# An antibody Fv against glycerol-3-phosphate cytidylyltransferase

An arginine stands out from a strand of the target, a bacterial glycerol-3-phosphate cytidylyltransferase, and the starting antibody Fv meets it with aspartates and a tyrosine from CDR-H2. The light chain lies farther along the same stretch of target, against the adjoining loops. All structures and outcomes here come from computation, and none has been measured at the bench.

Target sequence: MIVYTVGTFDLLHVGHLALLNHCKSLGDTLAVGVASDEVVNLYKPNVPVVPLEQRVEMLQALSCVDIVRPYHALEYVSGCKAVNADIFVIGEDWGSNTHNLDVNAYLKQMGKEIAQVRYNPRTSSTKIKQMVLAQFNAPRNLH

Starting Fv: VH: EVQLVESGGGLVQPGGSLRLSCAASGFTFSDSNMVWVRQAPGKGLEWVAFIYDDGSFAYYADTMKGRFTISRDNSKNTLYLQMNSLRAEDTAVYYCTRQDKSKLTLDVWGQGTLVTVSS VL: DIQMTQSPSSLSASVGDRVTITCSASSSVNLLYWYQQKPGKSPKPWIYRASNLESGVPSRFSGSGSGTDFTLTISSLQPEDFATYYCQHYKSGVFTFGQGTKVEIK

Predicted starting complex, target first:
């Protein structure tokens, strides 16, 4: 039972780890698709802080992650095929965009599952960036 | 019949270069991840390199990093290994092998091609 | 990186013997495989995901284990089973082989 999930995984944090451990619990093999900078830039105005190759390497180090595969287009069918996914895991904000409809149609045709997870992170990449900025703006140690 | 046939092995001097090829037939090559594995005479199996089915990303054993390059041409059903800066310890039979999509086993192996690095 | 250590490195056994080969990982692994290789030939897939026999593998073979310790067992050794057996771990495009266990005729 191969579970596949996707994301940017920038500034890897415990929220990511909780999500990935949950995904792993749904099957025996966890595959993670990692969005390239150009994919992220299709729906966000800025690039990830951590370069793609380093984001891949960080995920490869996680014990719950068995397969890491970067992806370079905003569509999920080829990733699901490439890892032979039985379950595709998505967030609660699953929408009606073409790439979401295409993967839903593919998985339904194959008799395979989409699982939606309630993602409640103790932290996020945005929250980490905000904490870093707060530290830089805080008064430094005075003599 | 599913087959992998390696070629391009031979005798080369230390510091030299060699390009191995692996011709695939009997399956959809562009749907398969591909791997190079080597075996020094009388020794065990050693992983060399891995490439995804679409050629988008590759991984290497630490001892091969920077010296070896795995690549593929899906239009020619061919896997390649470019070997540079060869050393005596690179002397081995080099196997081309396919990773099964479901089991993730290395399920199809070629017969291997011998690379000898010697003065 | 994960180290895979097989034990023993070689063994001699008679037809009909029970043979046990172990594979120990330096840290916990999930995807573990066994291969059989005869002299002068390419390796053959033998056991996948620790315990599942490949098609055509005789039922006298079995695999077990999880985490760091894995075992390949031959319940009654046959003449065609004399070979070298390798364990192999897979994670995210990285493959690690054990050093092999040679099973020889006594």

Binder residues carry H: or L: for the heavy or light chain, while target residues, such as that arginine, R69, have no prefix. Numbering is sequential along each chain and follows no antibody scheme. Each mutant is built on and compared with the parent, the best design so far.

## CDR-H2 and the strand around R69

We begin with S to P at position H:56, where the serine only grazes H72 of the target. The change is predicted to make the Fv bind far worse. The mutant cannot be placed reliably on the target, so there are no new contacts to read. With so little direct contact at stake, the likely cause is that proline, which restricts the backbone and lacks an amide hydrogen, distorts the loop.

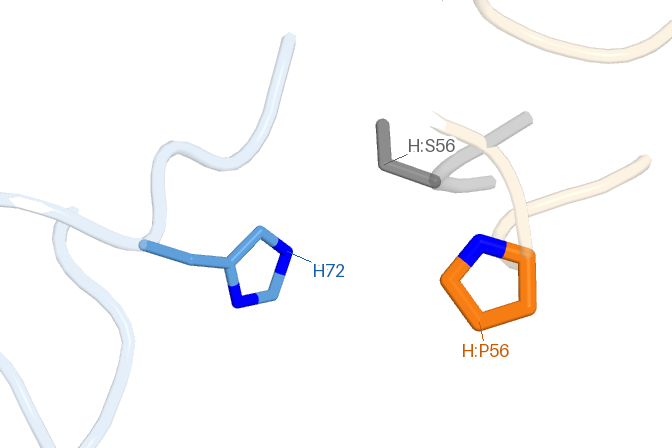
S to P at position H:56 is shown near target H72, with the old side chain gray, the new one orange and the target blue. Only one of the repeated predictions is pictured each time, with dashes for its possible hydrogen bonds; the text goes by what most predictions agree on, which may be fewer bonds.

Next is Y to W at position H:52. The tyrosine lies against R69 and hydrogen bonds to the backbone of V68. In this binder, the change boosts predicted binding, and the mutant becomes the parent. Tryptophan keeps R69 and also covers I67 and V83, although its bond to V68 is gone and H:Y59 lets go of Q60. The larger ring probably buries enough hydrophobic surface to outweigh those losses.

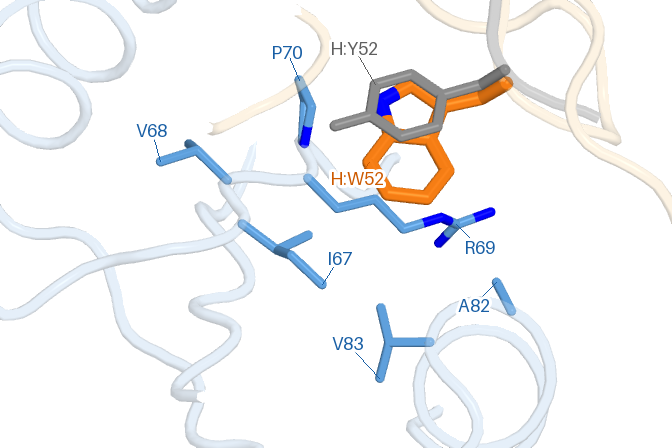
Y to W at position H:52 is shown among target I67, V68, R69 and V83.

D to W at position H:54 replaces an aspartate that forms a salt bridge with R69. This mutant looks like a large step backward in predicted binding. No dependable bound arrangement emerges. Losing the charge pair could be responsible, as could forcing a bulky ring into the loop, and this change cannot separate the two.

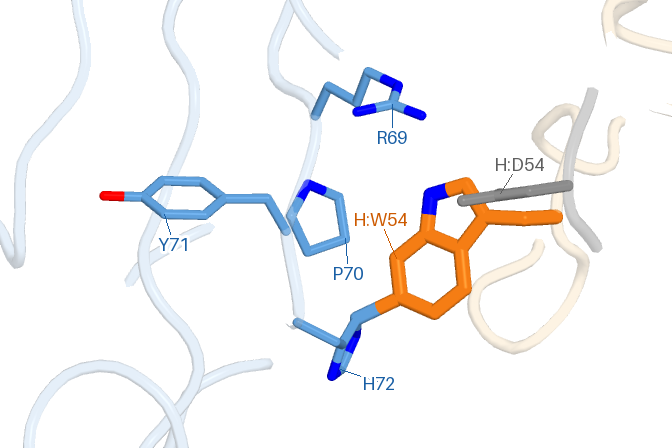
D to W at position H:54 is shown with target R69, P70, Y71 and H72.

One mutant combines F to M at position H:57 with Y to F at position H:59. In the parent, H:F57 rests on V56 and P70, while H:Y59 touches V56 and hydrogen bonds to the V68 backbone. After both changes, the binder is expected to show about the same affinity as the parent, which stays in place. Methionine keeps V56 and P70, H:F59 shifts to Q60 without the hydrogen bond, and H:W52 loses V83. This patch seems to accept other hydrophobic side chains, though opposing effects could be cancelling.

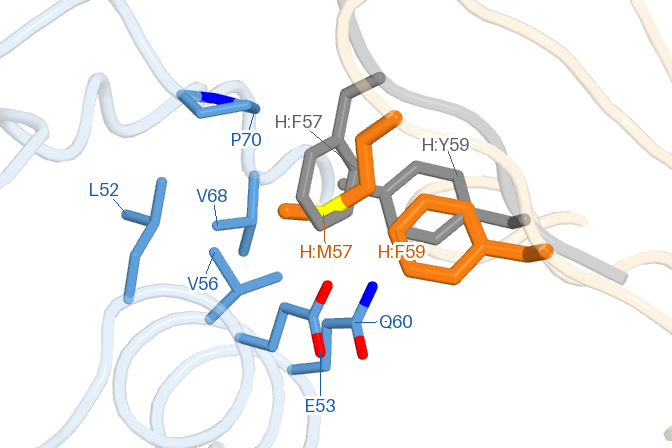
F to M at position H:57 and Y to F at position H:59 are shown with target V56, Q60, V68 and P70.

## The D66 loop and the heavy-chain flanks

On the light chain, L to A at position L:31 shortens a leucine that leans on D66. For this variant, we'd expect binding to be much weaker than the parent's. The Fv no longer settles convincingly on the target. Leucine presumably fills space beside D66 and steadies the nearby hydrogen bonds in a way that a methyl group cannot.

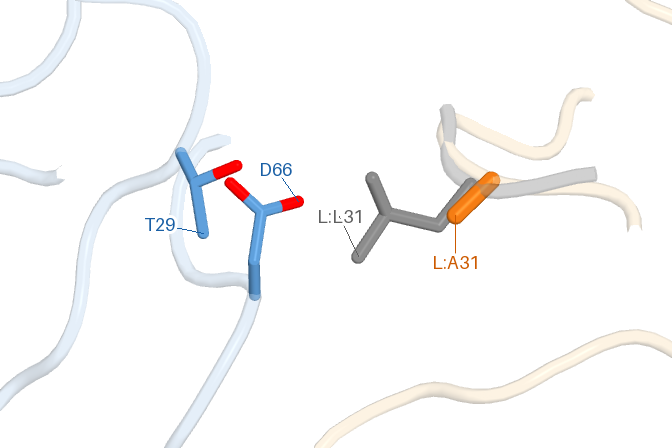
L to A at position L:31 is shown beside target T29 and D66.

In CDR-H3, S to D at position H:102 adds a charge where the serine just brushes I2 and N84. If this change is made, the Fv is predicted to bind about equally well, so the parent is kept. Aspartate makes the same glancing contacts, probably because the position sits at the rim, where a charge can stay in water.

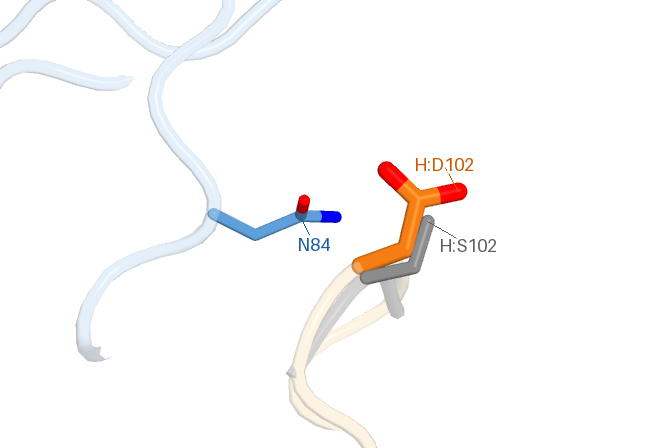
S to D at position H:102 is shown next to target N84.

Y to W at position H:59 enlarges the ring that touches V56 and removes the hydroxyl, in a residue that bonds to the V68 backbone. As modelled, this makes the Fv bind much as before, and the tyrosine stays. Tryptophan contacts V56 and Q60 but makes no bond to V68, so the added packing may simply offset the lost polar contact.

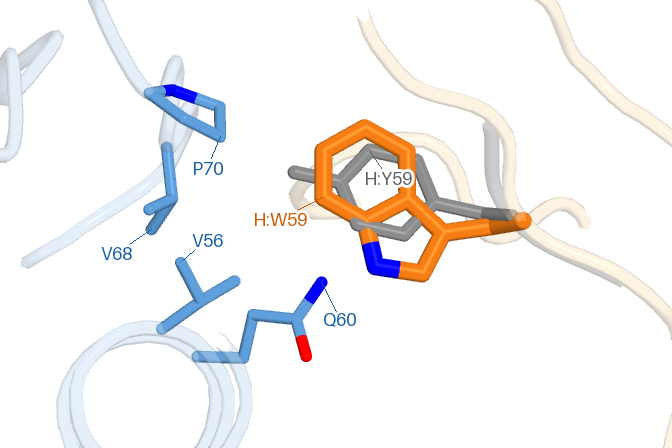
Y to W at position H:59 is shown with target V56, Q60, V68 and P70.

The next mutant pairs L to P at position L:31 with S to R at position L:92. The leucine lies against D66. The serine nestles among Q60, I67 and V68, hydrogen bonding to Q60 and to the backbone of D66 and V68. Together, the changes sharply reduce predicted binding, leaving no trustworthy picture of the complex. Proline may bend CDR-L1, and arginine may be too large for the serine's niche, but neither can be singled out.

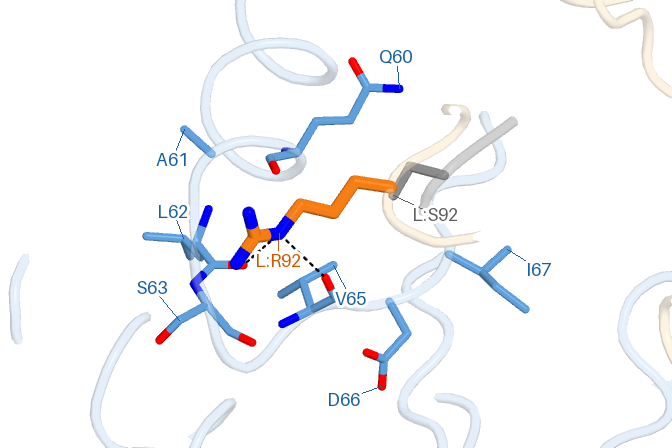
S to R at position L:92 is shown against target Q60, L62, V65, D66 and I67.

## The helices on either side of CDR-H2

F to W at position H:57 alters the ring that rests on V56 and P70. This mutant looks like an improvement in predicted binding and becomes the parent. Tryptophan keeps P70 and trades V56 for L52 and E53 on the same helix, while H:Y59 regains its packing against Q60. The broader ring probably helps by spanning more of the surface between helix and strand. Methionine, in the earlier pair, only reproduces the phenylalanine's contacts.

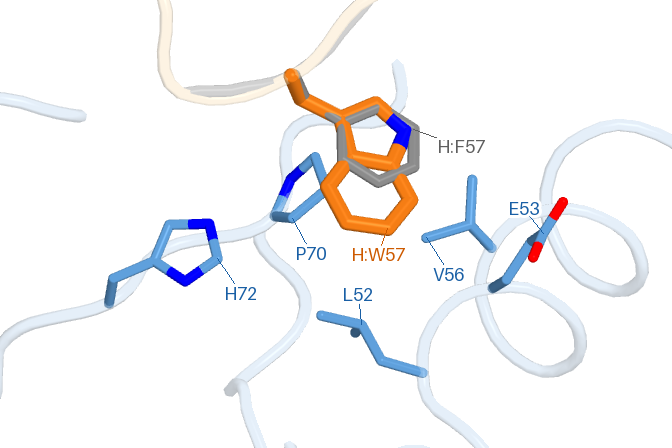
F to W at position H:57 is shown with target L52, E53, V56, P70 and H72.

D to I at position H:53 replaces the other aspartate that forms a salt bridge with R69. After this change, the binder shows a large loss in computed affinity relative to the parent. Isoleucine touches A82 instead, and H:L104 comes away from I67. A small charged residue may suit this spot better than a branched hydrophobic one, whether for its attraction to R69 or for the shape it allows the loop.

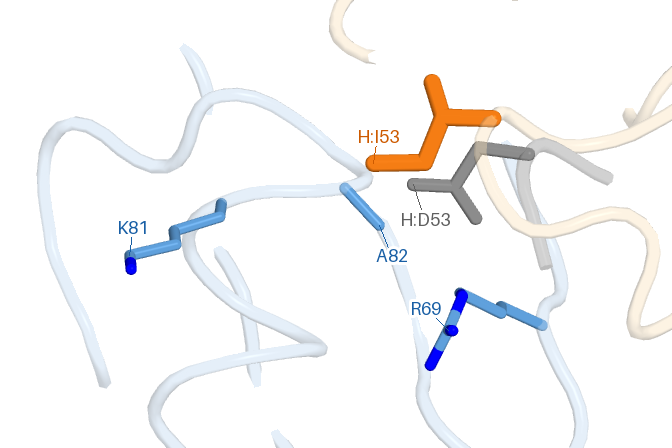
D to I at position H:53 is shown with target R69, K81 and A82.

## CDR-H3, CDR-L1 and their neighbours

L to F at position H:104 comes together with N to D at position L:30. The leucine contacts I67, and the asparagine sits against D66, hydrogen bonding to it and to the D28 backbone. For this variant, we'd expect far weaker binding than the parent's. Its position on the target is too uncertain to assign contacts. Aspartate gives up a hydrogen bond donor and brings negative charge toward D28 and D66, a plausible cause, but crowding by the phenylalanine cannot be excluded.

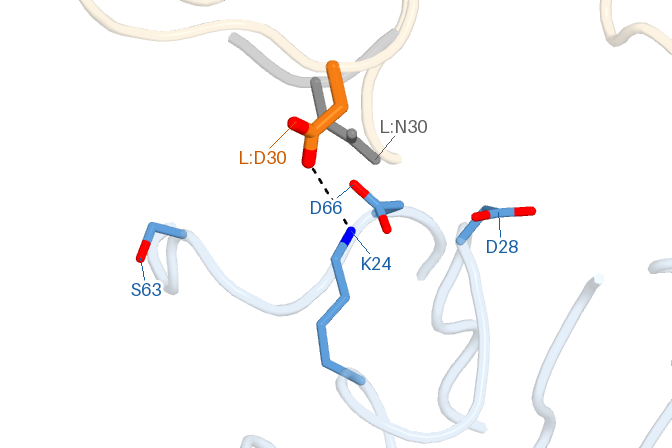
N to D at position L:30 is shown with target K24, D28, S63 and D66.

S to A at position H:102 removes the hydroxyl from the serine that skims I2 and N84. With this change, the Fv is predicted to bind about as well as the parent, and the serine is retained. Alanine skims the same residues, and L:R49 picks up a hydrogen bond to T29. Taken with the aspartate result, this suggests that the side chain contributes little.

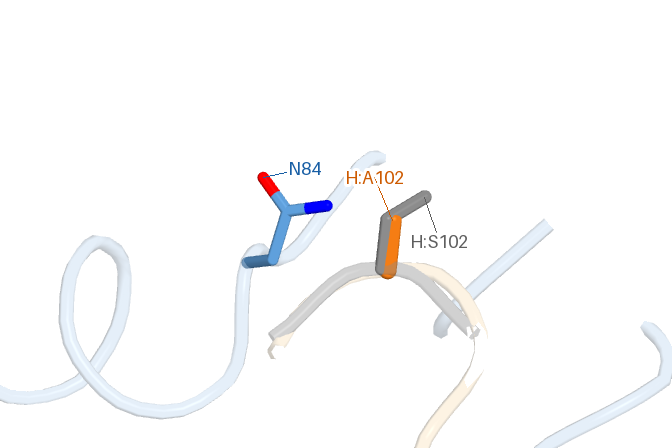
S to A at position H:102 is shown beside target N84.

L to F at position L:32 and F to Y at position L:95 alter residues with no consistent target contact. The pair makes the Fv bind better in the prediction, and both changes pass into the new parent. Neither new side chain holds a contact with the target, but the heavy chain readjusts. H:N33 bonds to the A82 backbone, H:D53 leaves its R69 salt bridge to lie against A82, and H:W57 reaches target H72. Meanwhile H:Y59 loses Q60 and H:L104 loses I67.

These exchanges do not clearly explain the gain, and neither change can be credited alone. The pair may alter how the two domains seat their loops. The result does show that a better predicted design can do without the H:D53 salt bridge.

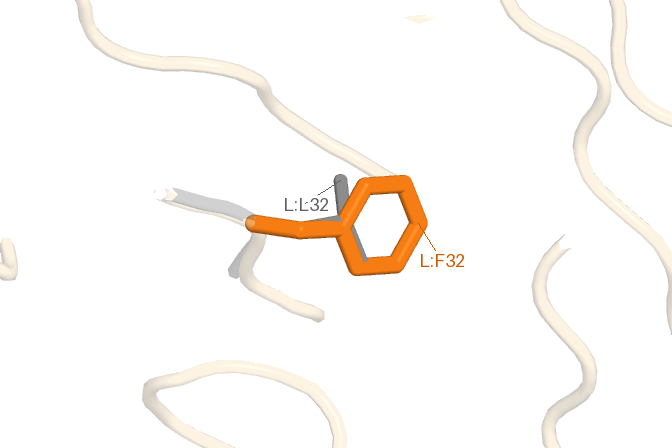
L to F at position L:32 is shown with no target residue close enough to draw.

## The contacts at A82 and D28

N to G at position H:33 removes the side chain of the residue now bonded to the A82 backbone. In this binder, the change does not appreciably alter predicted binding, and the parent stands. Glycine makes no lasting contact, and packing is lost between H:D53 and A82, H:W57 and target H72, and H:K101 and N84. In return, H:W52 touches V68 and bonds to its backbone, and H:D53 recovers its salt bridge with R69. The heavy chain appears to have alternative arrangements of similar worth.

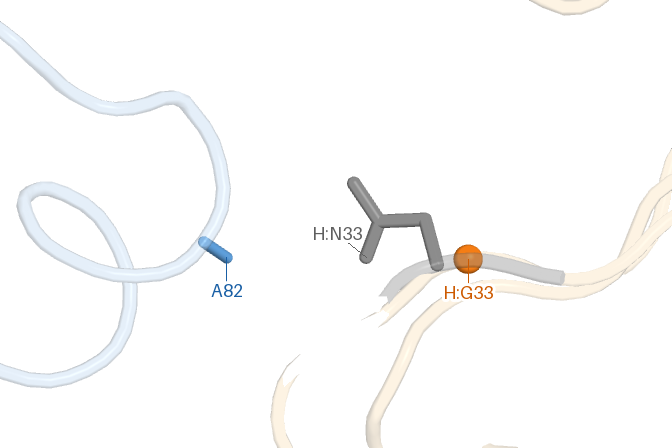
N to G at position H:33 is shown near target A82.

D to N at position H:53 is combined with L to R at position L:31. In the parent, the aspartate rests on A82 and the leucine on D66. This mutant looks like a long step backward in predicted affinity. Asparagine only grazes R69 and A82, while arginine turns to D28 and T29, forming a salt bridge with the former and hydrogen bonds with both. The bonds from L:R49 to T29 and from H:N33 to A82 disappear. The new polar contacts apparently fail to repay the lost packing at D66, the lost charge at H:53, or both.

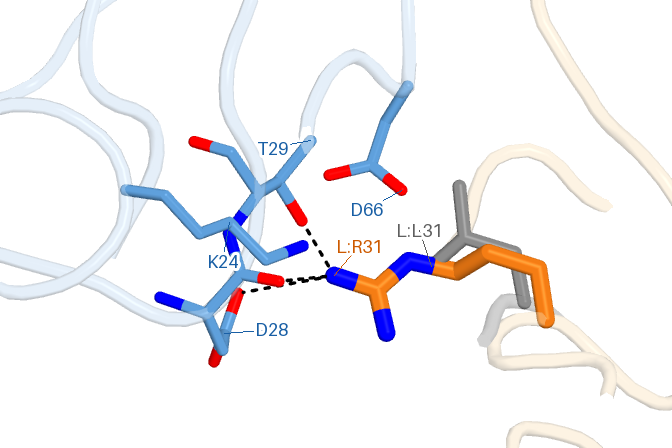
L to R at position L:31 is shown with target K24, D28, T29 and D66.

## The whole interface

The best design carries Y to W at position H:52, F to W at position H:57, L to F at position L:32 and F to Y at position L:95. It is predicted to bind far better than the starting Fv, and its interface is modelled with confidence.

Final Fv: VH: EVQLVESGGGLVQPGGSLRLSCAASGFTFSDSNMVWVRQAPGKGLEWVAFIWDDGSWAYYADTMKGRFTISRDNSKNTLYLQMNSLRAEDTAVYYCTRQDKSKLTLDVWGQGTLVTVSS VL: DIQMTQSPSSLSASVGDRVTITCSASSSVNLFYWYQQKPGKSPKPWIYRASNLESGVPSRFSGSGSGTDFTLTISSLQPEDFATYYCQHYKSGVYTFGQGTKVEIK

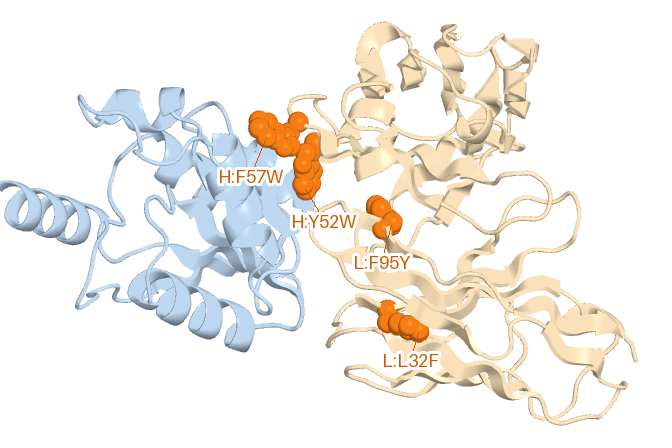
The final complex is shown with the target pale blue, the binder pale orange and the side chains that differ from the start as orange spheres.

The predictions favor broad aromatic surfaces in CDR-H2: tryptophan at H:52 over I67, R69, A82 and V83, and tryptophan at H:57 over L52, E53, P70 and H72. Between them, they favor aspartate at H:54 to pair with R69, and aspartate at H:53 even though its salt bridge comes and goes.

On the light chain, they favor leucine at L:31 against D66 and, taken together, phenylalanine at L:32 and tyrosine at L:95 behind the contact surface. The compact polar residues L:N30 and L:S92 bond to the target backbone and seem worth keeping, although each is changed only as part of a pair. H:33, H:59 and H:102 tolerate the changes tried without offering a gain.

The changes to avoid, on these predictions, are proline at H:56, bulky hydrophobic replacements for the CDR-H2 aspartates, and trimming L:31 to alanine. With less certainty, the same goes for proline or arginine at L:31, a long side chain at L:92, and an acid at L:30 facing D28 and D66.